# Editing a minibinder against a YbaK domain protein

We begin with a 63-residue minibinder that lays its first strand alongside a strand of its target, a YbaK/aminoacyl-tRNA synthetase-associated domain-containing protein from Actinomycetes. All the structures and binding effects here are computed, not measured.

The target: MISVMNHSFALTPGEILSAKSIPFSAFEHVPIRTLDDIERELALPPELLLKTMAFRVADSHLVLAALPILSRVHYGRLARSVNVSRSLLRQAEEADLQELGMEPGGVSPLTRLPGVVVVFDSAVQRMDTVYCGSGRADATIKIKAGDLAAAVDARFAEIAH

The starting binder: MDKDIRYIAYLIEDSQGIYTAQVVAKDKKGRTRIADEQPGLSEETARRVRRQYVEKYDRIDAQ

The predicted pose of the binder on its target:
């Protein structure tokens, strides 16, 4: 039986945290379709919400950018933070999210997929507890921001306007 | 219950696999408070309690 090889890249965000013995809570809710829906439809404190946006670098690797939900990503700063030309950076498509094992509306910075670069906006360094995607559209993870960043070896940069 | 209050039911699982069923009230200005909860539950019990909350709070939007 070779099932171990089949599961190494399929770990969900919650499984990644559990494997590292990192404390978190998972909030199950109605499925959300968009990041804008989270702010309006969930009764979670908006000042603690992170959004994670996925990008593809010119058919090369994926980038996950985590930032406060009320902020707007600055594409030029993001591109510089990962040392690529802005013209090579495009928003992830459904196939890219399937590669990450994530649903739209549930994108998470927590991945074990090799080669993915994770960038947190520098504002996250000043946060204590945050809510982030779980990989599923119907669940959200509550976790210490420092634990989240450490779990994925995130780099920090000013990537928001 | 105020007619401008929305109720949202959550099922919350911690890292130890212990569940809480929780109802949050949200007013028109986005302010929130916990309206009801039962912590320390198994998953099966928590799902039953959340269904009871949905029946009790007839304007629960999320569940």
């Amino acid at each position: 039986m070779i099932s171990v090889m089949n599961h190494s890249f399929a770990l969900t965000p919650g499984e990644i945290l559990s494997a590292k013995s990192i404390p978190f809570s998972a909030f199950e809710h109605v499925p959300i379709r968009t990041l804008d829906d989270i702010e309006r439809e969930l009764a979670l404190p908006p000042e603690l919400l992170l959004k994670t946006m996925a990008f593809r670098v010119a058919d090369s690797h994926l980038v996950l950018a985590a930032l406060p939900i009320l902020s707007r990503v600055h594409y030029g700063r993001l591109a510089r933070s990962v040392n690529v030309s802005r013209s090579l950076l495009r928003q992830a498509e459904e196939a890219d999210l399937q590669e990450l094992g994530m649903e739209p509306g549930g994108v998470s910075p927590l991945t074990r997929l090799p080669g993915v670069v994770v960038v947190f906006d520098s504002a996250v360094q000043r946060m204590d507890t945050v809510y982030c995607g779980s990989g599923r559209a119907d669940a959200t993870i509550k976790i210490k921001a420092g634990d989240l960043a450490a779990a994925v070896d995130a780099r920090f940069a000013e990537i928001a306007h | 219950m105020d007619k401008d209050i929305r109720y949202i039911a959550y099922l919350i699982e911690d890292s130890q696999g212990i569940y809480t069923a929780q109802v949050v009230a949200k007013d028109k200005k986005g302010r929130t408070r916990i309206a009801d909860e039962q912590p320390g539950l198994s998953e099966e019990t928590a799902r039953r309690v959340r269904r009871q909350y949905v029946e009790k709070y007839d304007r629960i939007d999320a569940q």

Binder residues L11, E13 and S15 pair, backbone to backbone, with target E28, A26 and F24. Binder I8, Y10, V24, K26 and T32 gather around A43 in a target loop, while R47 and R50, on the binder's helix, form salt bridges with target E28. We compare each mutant with the best design so far, the template.

## E13D, D14E and K26G

In the binder's first strand, E13 pairs with target A26, and D14 grazes target F24 and S25. In its second, K26 hydrogen-bonds to the backbone of target R40 and L42. These edits seem to hurt predicted binding. No reliable pose emerges. Glycine cannot replace lysine's side-chain bonds, but any of the edits could be responsible.

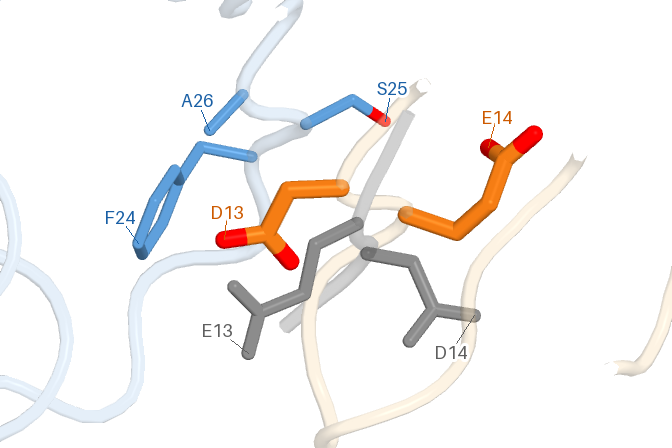
D14E and E13D, laid onto the template's pose by target F24, S25 and A26, with old side chains gray, new ones orange and target residues blue. Only one of the repeated predictions is pictured each time, with dashes for its possible hydrogen bonds; the text counts only contacts that most of the models share.

## D14S

Now binder D14, which only brushes target F24 and S25, changes alone. With serine there, modelled binding appears diminished. The pose becomes uncertain, and aspartate's faint contacts do not explain why.

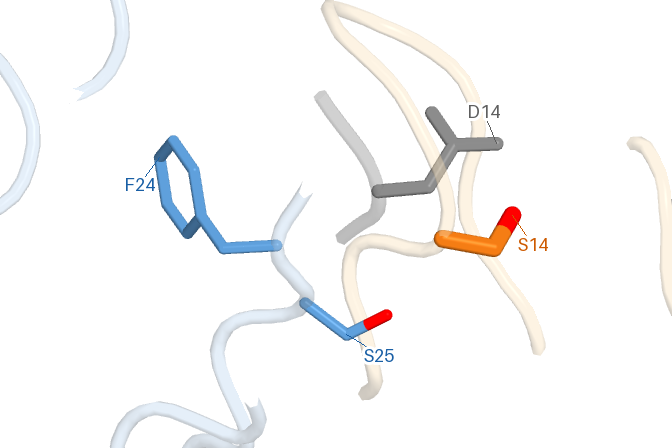
D14S, laid onto the template's pose by target F24 and S25.

## I12N and S15W

Binder I12 rests against target F27, and loop residue S15 pairs with target F24. We would expect this mutant to bind more weakly than the template. It has no dependable placement. A polar amide may suit the aromatic ring poorly, or tryptophan may crowd the loop.

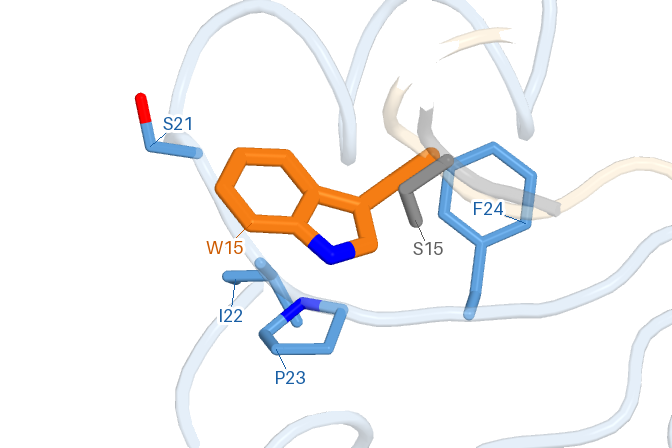
S15W with target S21, I22, P23 and F24.

## E13R and R47K

Binder E13 pairs with target A26, and R47 bridges to target E28. In the prediction, these edits seem to harm binding. The pose is unresolved. Lysine keeps the charge with less reach, which might matter, but we cannot separate that from the charge reversal at position 13.

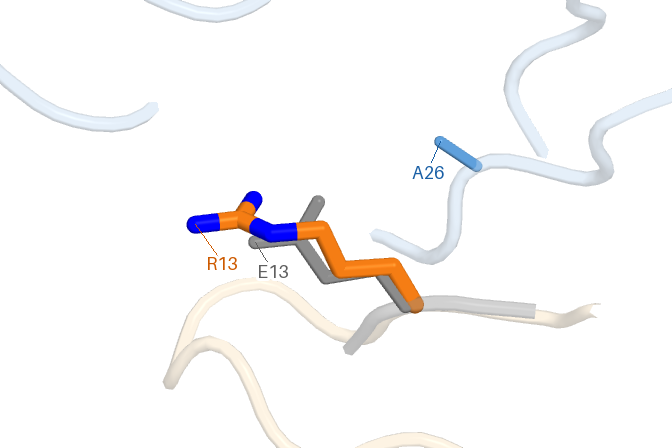
E13R with target A26.

## L11V, I12N and D14S

Binder L11 pairs with and leans on target E28, I12 meets target F27, and D14 lies at the margin. With these edits, computed binding appears reduced. No trustworthy pose results. D14S is already unfavorable alone, and trimming nonpolar surface may also contribute.

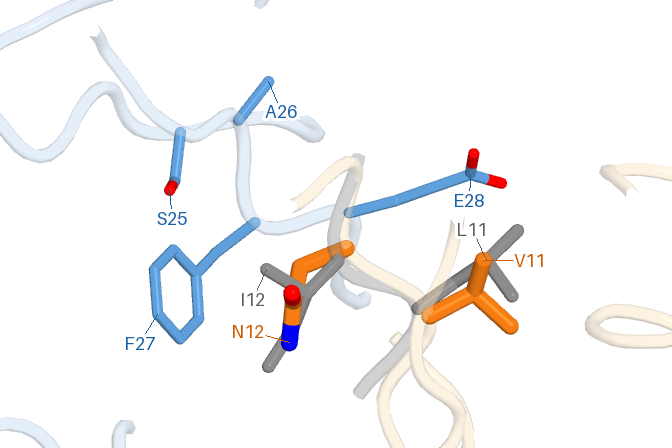
I12N and L11V, laid onto the template's pose along target S25 to E28.

## L11F, K26L and R50A

Binder L11 and R50 both engage target E28, while K26 holds the target loop. We would expect weaker binding than the template's. The placement is again uncertain. Losing hydrogen-bond donors at 26 and 50 is a possible cause, as is the bulkier ring at 11.

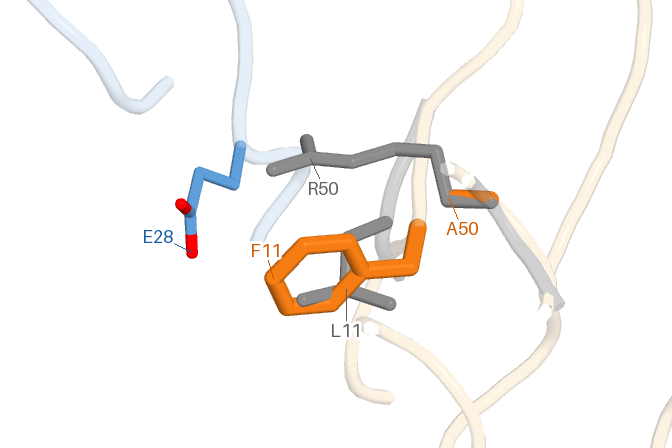
L11F and R50A, laid onto the template's pose by target E28.

## V54R

V54 sits on the binder's helix, with no lasting target contact. This edit seems to help predicted binding greatly, and the mutant becomes the template. R54 only skims target H29 and V30, but elsewhere binder R6 now meets target R40, and binder I8 meets target E41. The benefit may therefore be indirect, through better seating of the first strand.

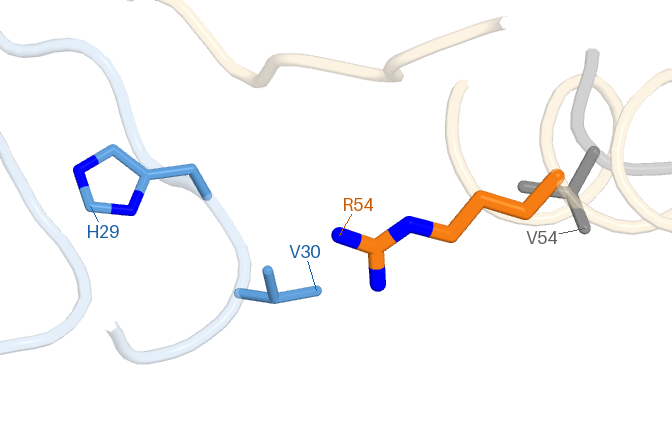
V54R with target H29 and V30.

## Y10K, I12V and D14N

Binder Y10 nestles among target F27, H29 and L44 and hydrogen-bonds to the A43 backbone. Binder I12 also touches target F27, while D14 is peripheral. With these edits, modelled binding appears sharply diminished. No reliable pose remains. Putting a charge in place of a well-packed ring is a plausible cause, though it is not isolated.

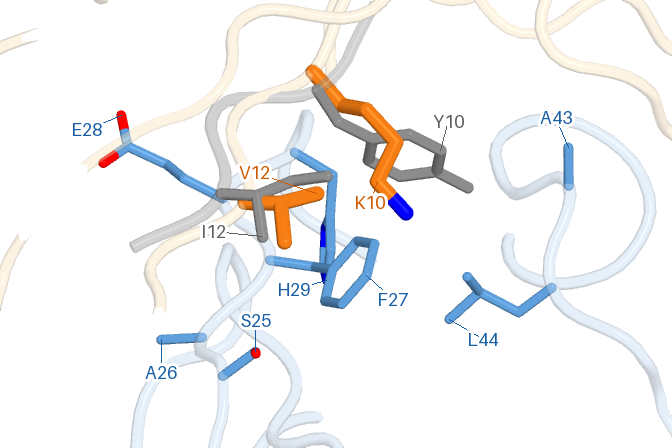
Y10K and I12V, laid onto the template's pose near target F27, H29, A43 and L44.

## L11F and K26R

Binder L11 lies on target E28, and K26, in this template, bonds to the backbone of target E39 and L42. We would expect this mutant to bind far more weakly. Both new residues keep those contacts, yet binder R6 and I8 lose their packing against target R40 and E41. Perhaps the added bulk unseats that end of the strand.

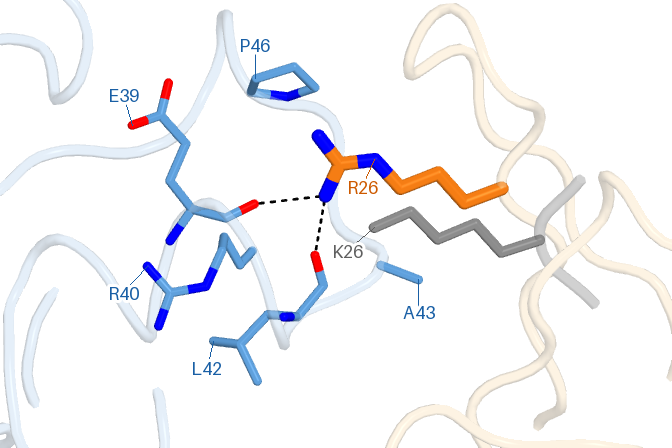
K26R with target E39, R40, L42, A43 and P46.

## A9K and D61N

A9, in the binder's first strand, grazes target E28, and D61, on its helix, makes no steady contact. These edits seem to improve predicted binding greatly, and both enter the template. K9 only brushes target E28 and H29, and N61 stays clear, so the contacts explain little. A more positive binder may suit this glutamate-rich site.

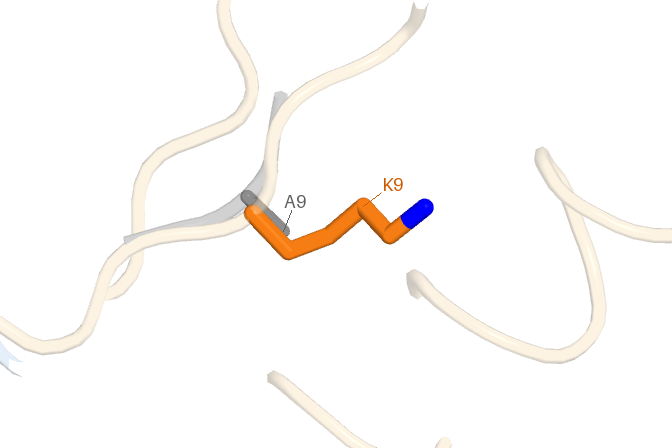
A9K, with no target residue close enough to be drawn.

## I8V, E13K and R50Y

Binder I8 rests on target E41, L42 and A43, E13 pairs with target A26, and R50 bridges to target E28. With these edits, computed binding appears enhanced, and we carry all three forward. V8 and K13 preserve the old contacts, while Y50 gives up the salt bridge and lightly touches target E28, H29 and V30. That bridge looks dispensable here, but no single edit earns the credit.

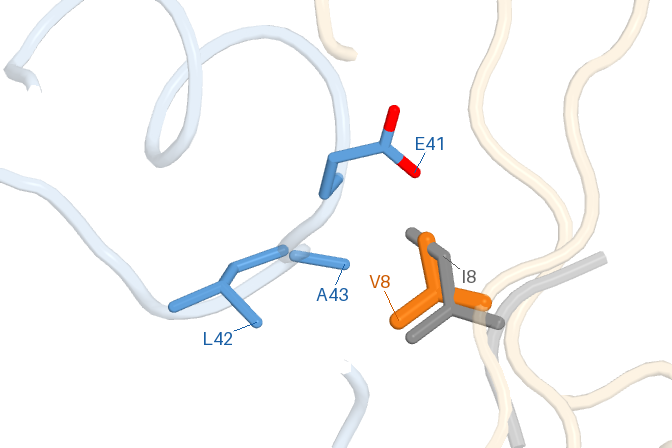
I8V with target E41, L42 and A43.

## R6Q and L11Y

Binder R6 now lies against target R40, bonds to its backbone and bridges to target E41, while binder L11 pairs with target E28. We would expect much weaker binding from this mutant. The pose shifts: Q6 disengages, Y11 merely grazes target A43, and binder V8 leaves target E41 and L42. The lost backbone pairing at 11 may be the main cost.

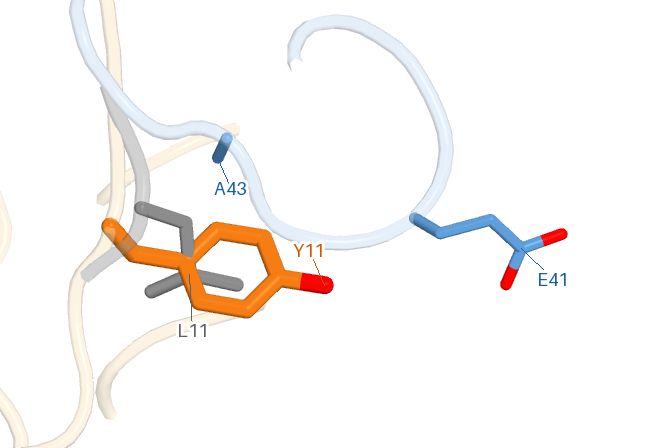
L11Y near target E41 and A43, with the old binder laid onto the new pose.

## R6I

Here binder R6, with its bonds to target R40 and E41, changes alone. The edit seems not to matter for predicted binding, and the template stays. I6 hardly reaches target R40, so arginine's bonds appear optional. That points toward L11Y in the previous mutant, although glutamine need not behave like isoleucine.

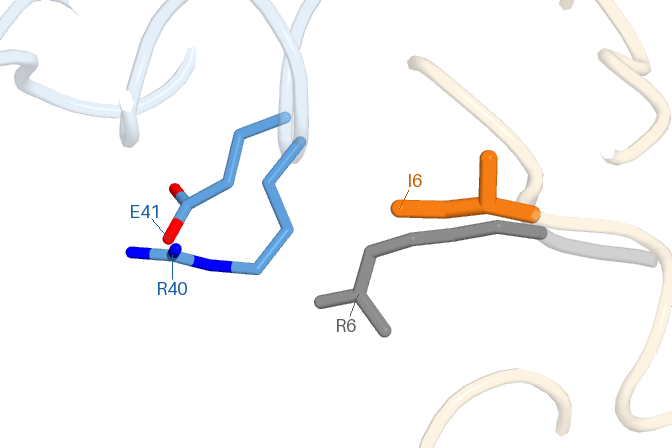
R6I with target R40 and E41.

## L11I, K13R and D14E

Binder L11 and K13 pair with target E28 and A26, and D14 skims target F24 and S25. With these edits, modelled binding appears diminished. Both pairings survive and R13 gains contact with target F24, but I11 no longer packs against target E28. Binder S15 also releases target P23 and F24, so fraying at that end may be the cause.

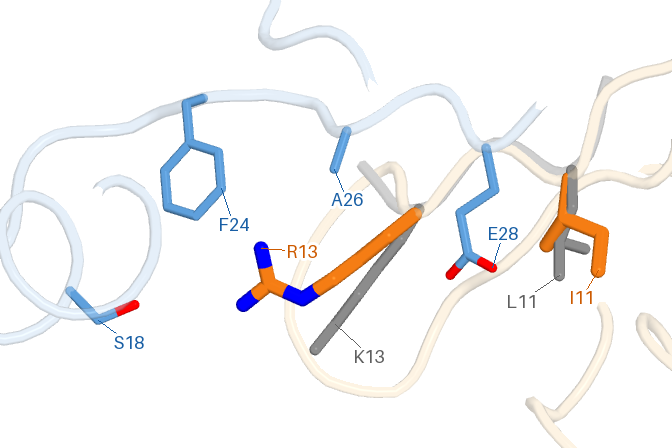
K13R and L11I with target S18, F24, A26 and E28.

## Y10F

Binder Y10 sits among target F27, H29 and L44, bonding to the A43 backbone. We would expect this mutant to bind about as tightly as the template, which we keep. F10 loses the hydrogen bond but adds packing with target L42 and A43, while binder V8 loses target L42. The ring probably matters more than its hydroxyl.

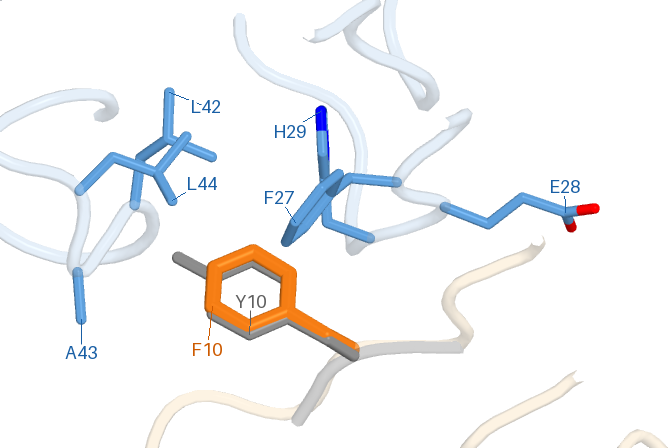
Y10F among target F27, H29, L42, A43 and L44.

## I12Y

Binder I12 leans on target F27. This edit seems to hurt predicted binding badly. Y12 keeps that contact and also touches and hydrogen-bonds to target S25, but binder S15 loses its pairing with target F24. The larger ring may pry the backbones apart, at a cost its new contacts cannot repay.

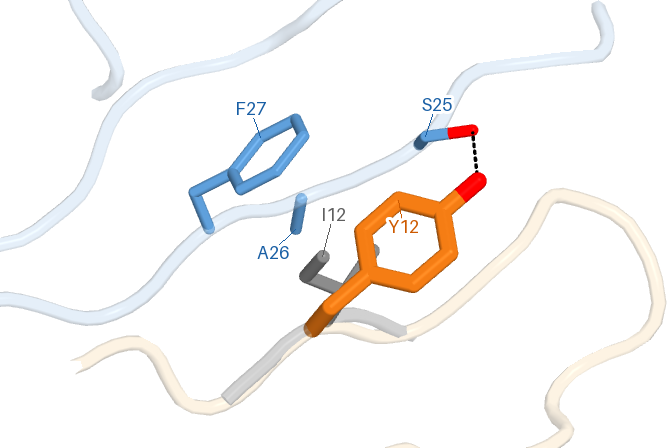
I12Y with target S25, A26 and F27.

## D14E

Binder D14, in faint contact with target F24 and S25, grows by one methylene. With glutamate there, computed binding appears greatly reduced. No dependable pose emerges, so charge alone is apparently not enough. The contacts explain neither this loss nor the milder one when L11I and K13R accompany the edit.

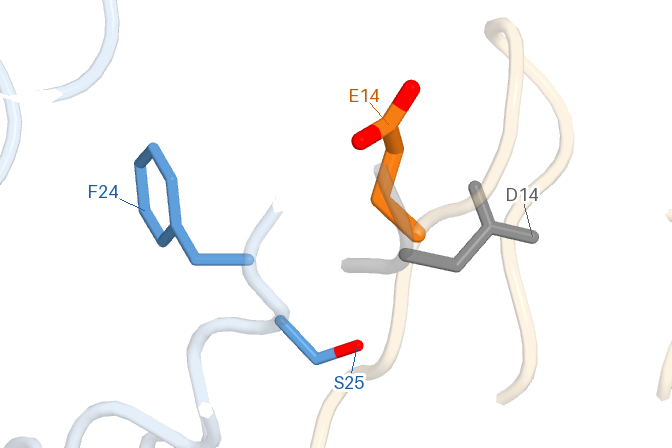
D14E, laid onto the template's pose by target F24 and S25.

## V8L, I12M and R47L

Binder V8 covers target E41 to A43, I12 meets target F27, and R47 bridges to target E28. We would expect far weaker binding than the template's. The mutant cannot be placed reliably. Leucine cannot form that salt bridge, and the strand loses β-branched residues that favor its shape, so either could contribute.

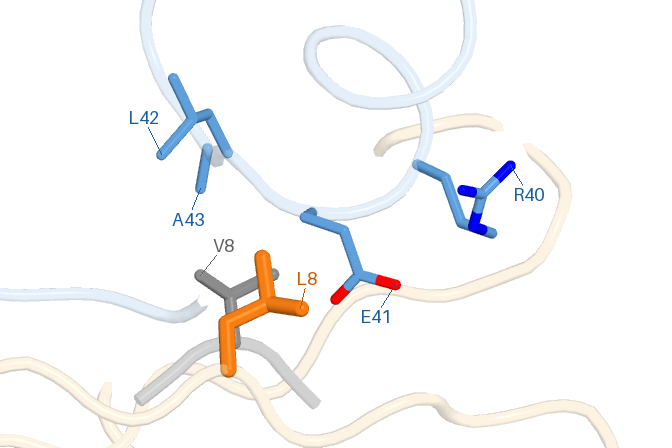
V8L with target R40, E41, L42 and A43.

## What this target wants from a binder

The best design carries I8V, A9K, E13K, R50Y, V54R and D61N. It is predicted to bind far better than the start, with a confidently modelled interface.

Its sequence: MDKDIRYVKYLIKDSQGIYTAQVVAKDKKGRTRIADEQPGLSEETARRVYRQYREKYDRINAQ

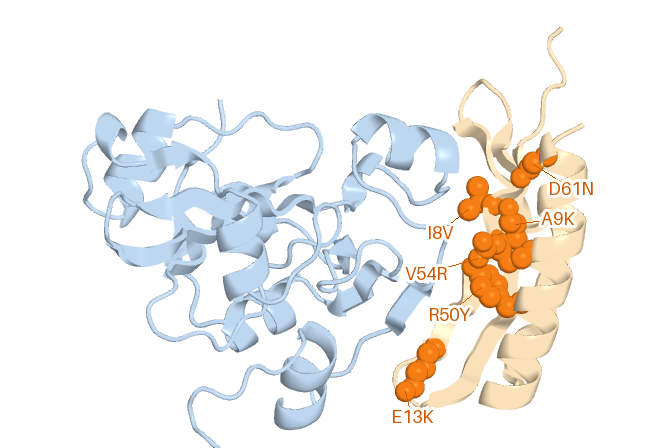
The final complex, with the target pale blue, the binder pale orange and side chains that differ from the start as orange spheres.

The predictions favor a binder whose positions 11, 13 and 15 pair with the backbone of target E28, A26 and F24. Along that stretch they favor an aromatic ring at 10, leucine at 11, isoleucine at 12 and, for unclear reasons, aspartate at 14. Valines at binder positions 8 and 24 and lysine at 26 hold the target loop around A43, and binder R47 answers target E28, though none of these is tested alone.

At the binder's margins, the predictions favor arginine at 54 and perhaps more positive charge overall, while position 6 accepts arginine or isoleucine. They argue against tyrosine at 12 and against replacing D14, and every mutant that alters L11, K26 or R47 fares worse, always in company with other edits. Above all, they suggest that a new side-chain contact is a poor trade for broken backbone pairing.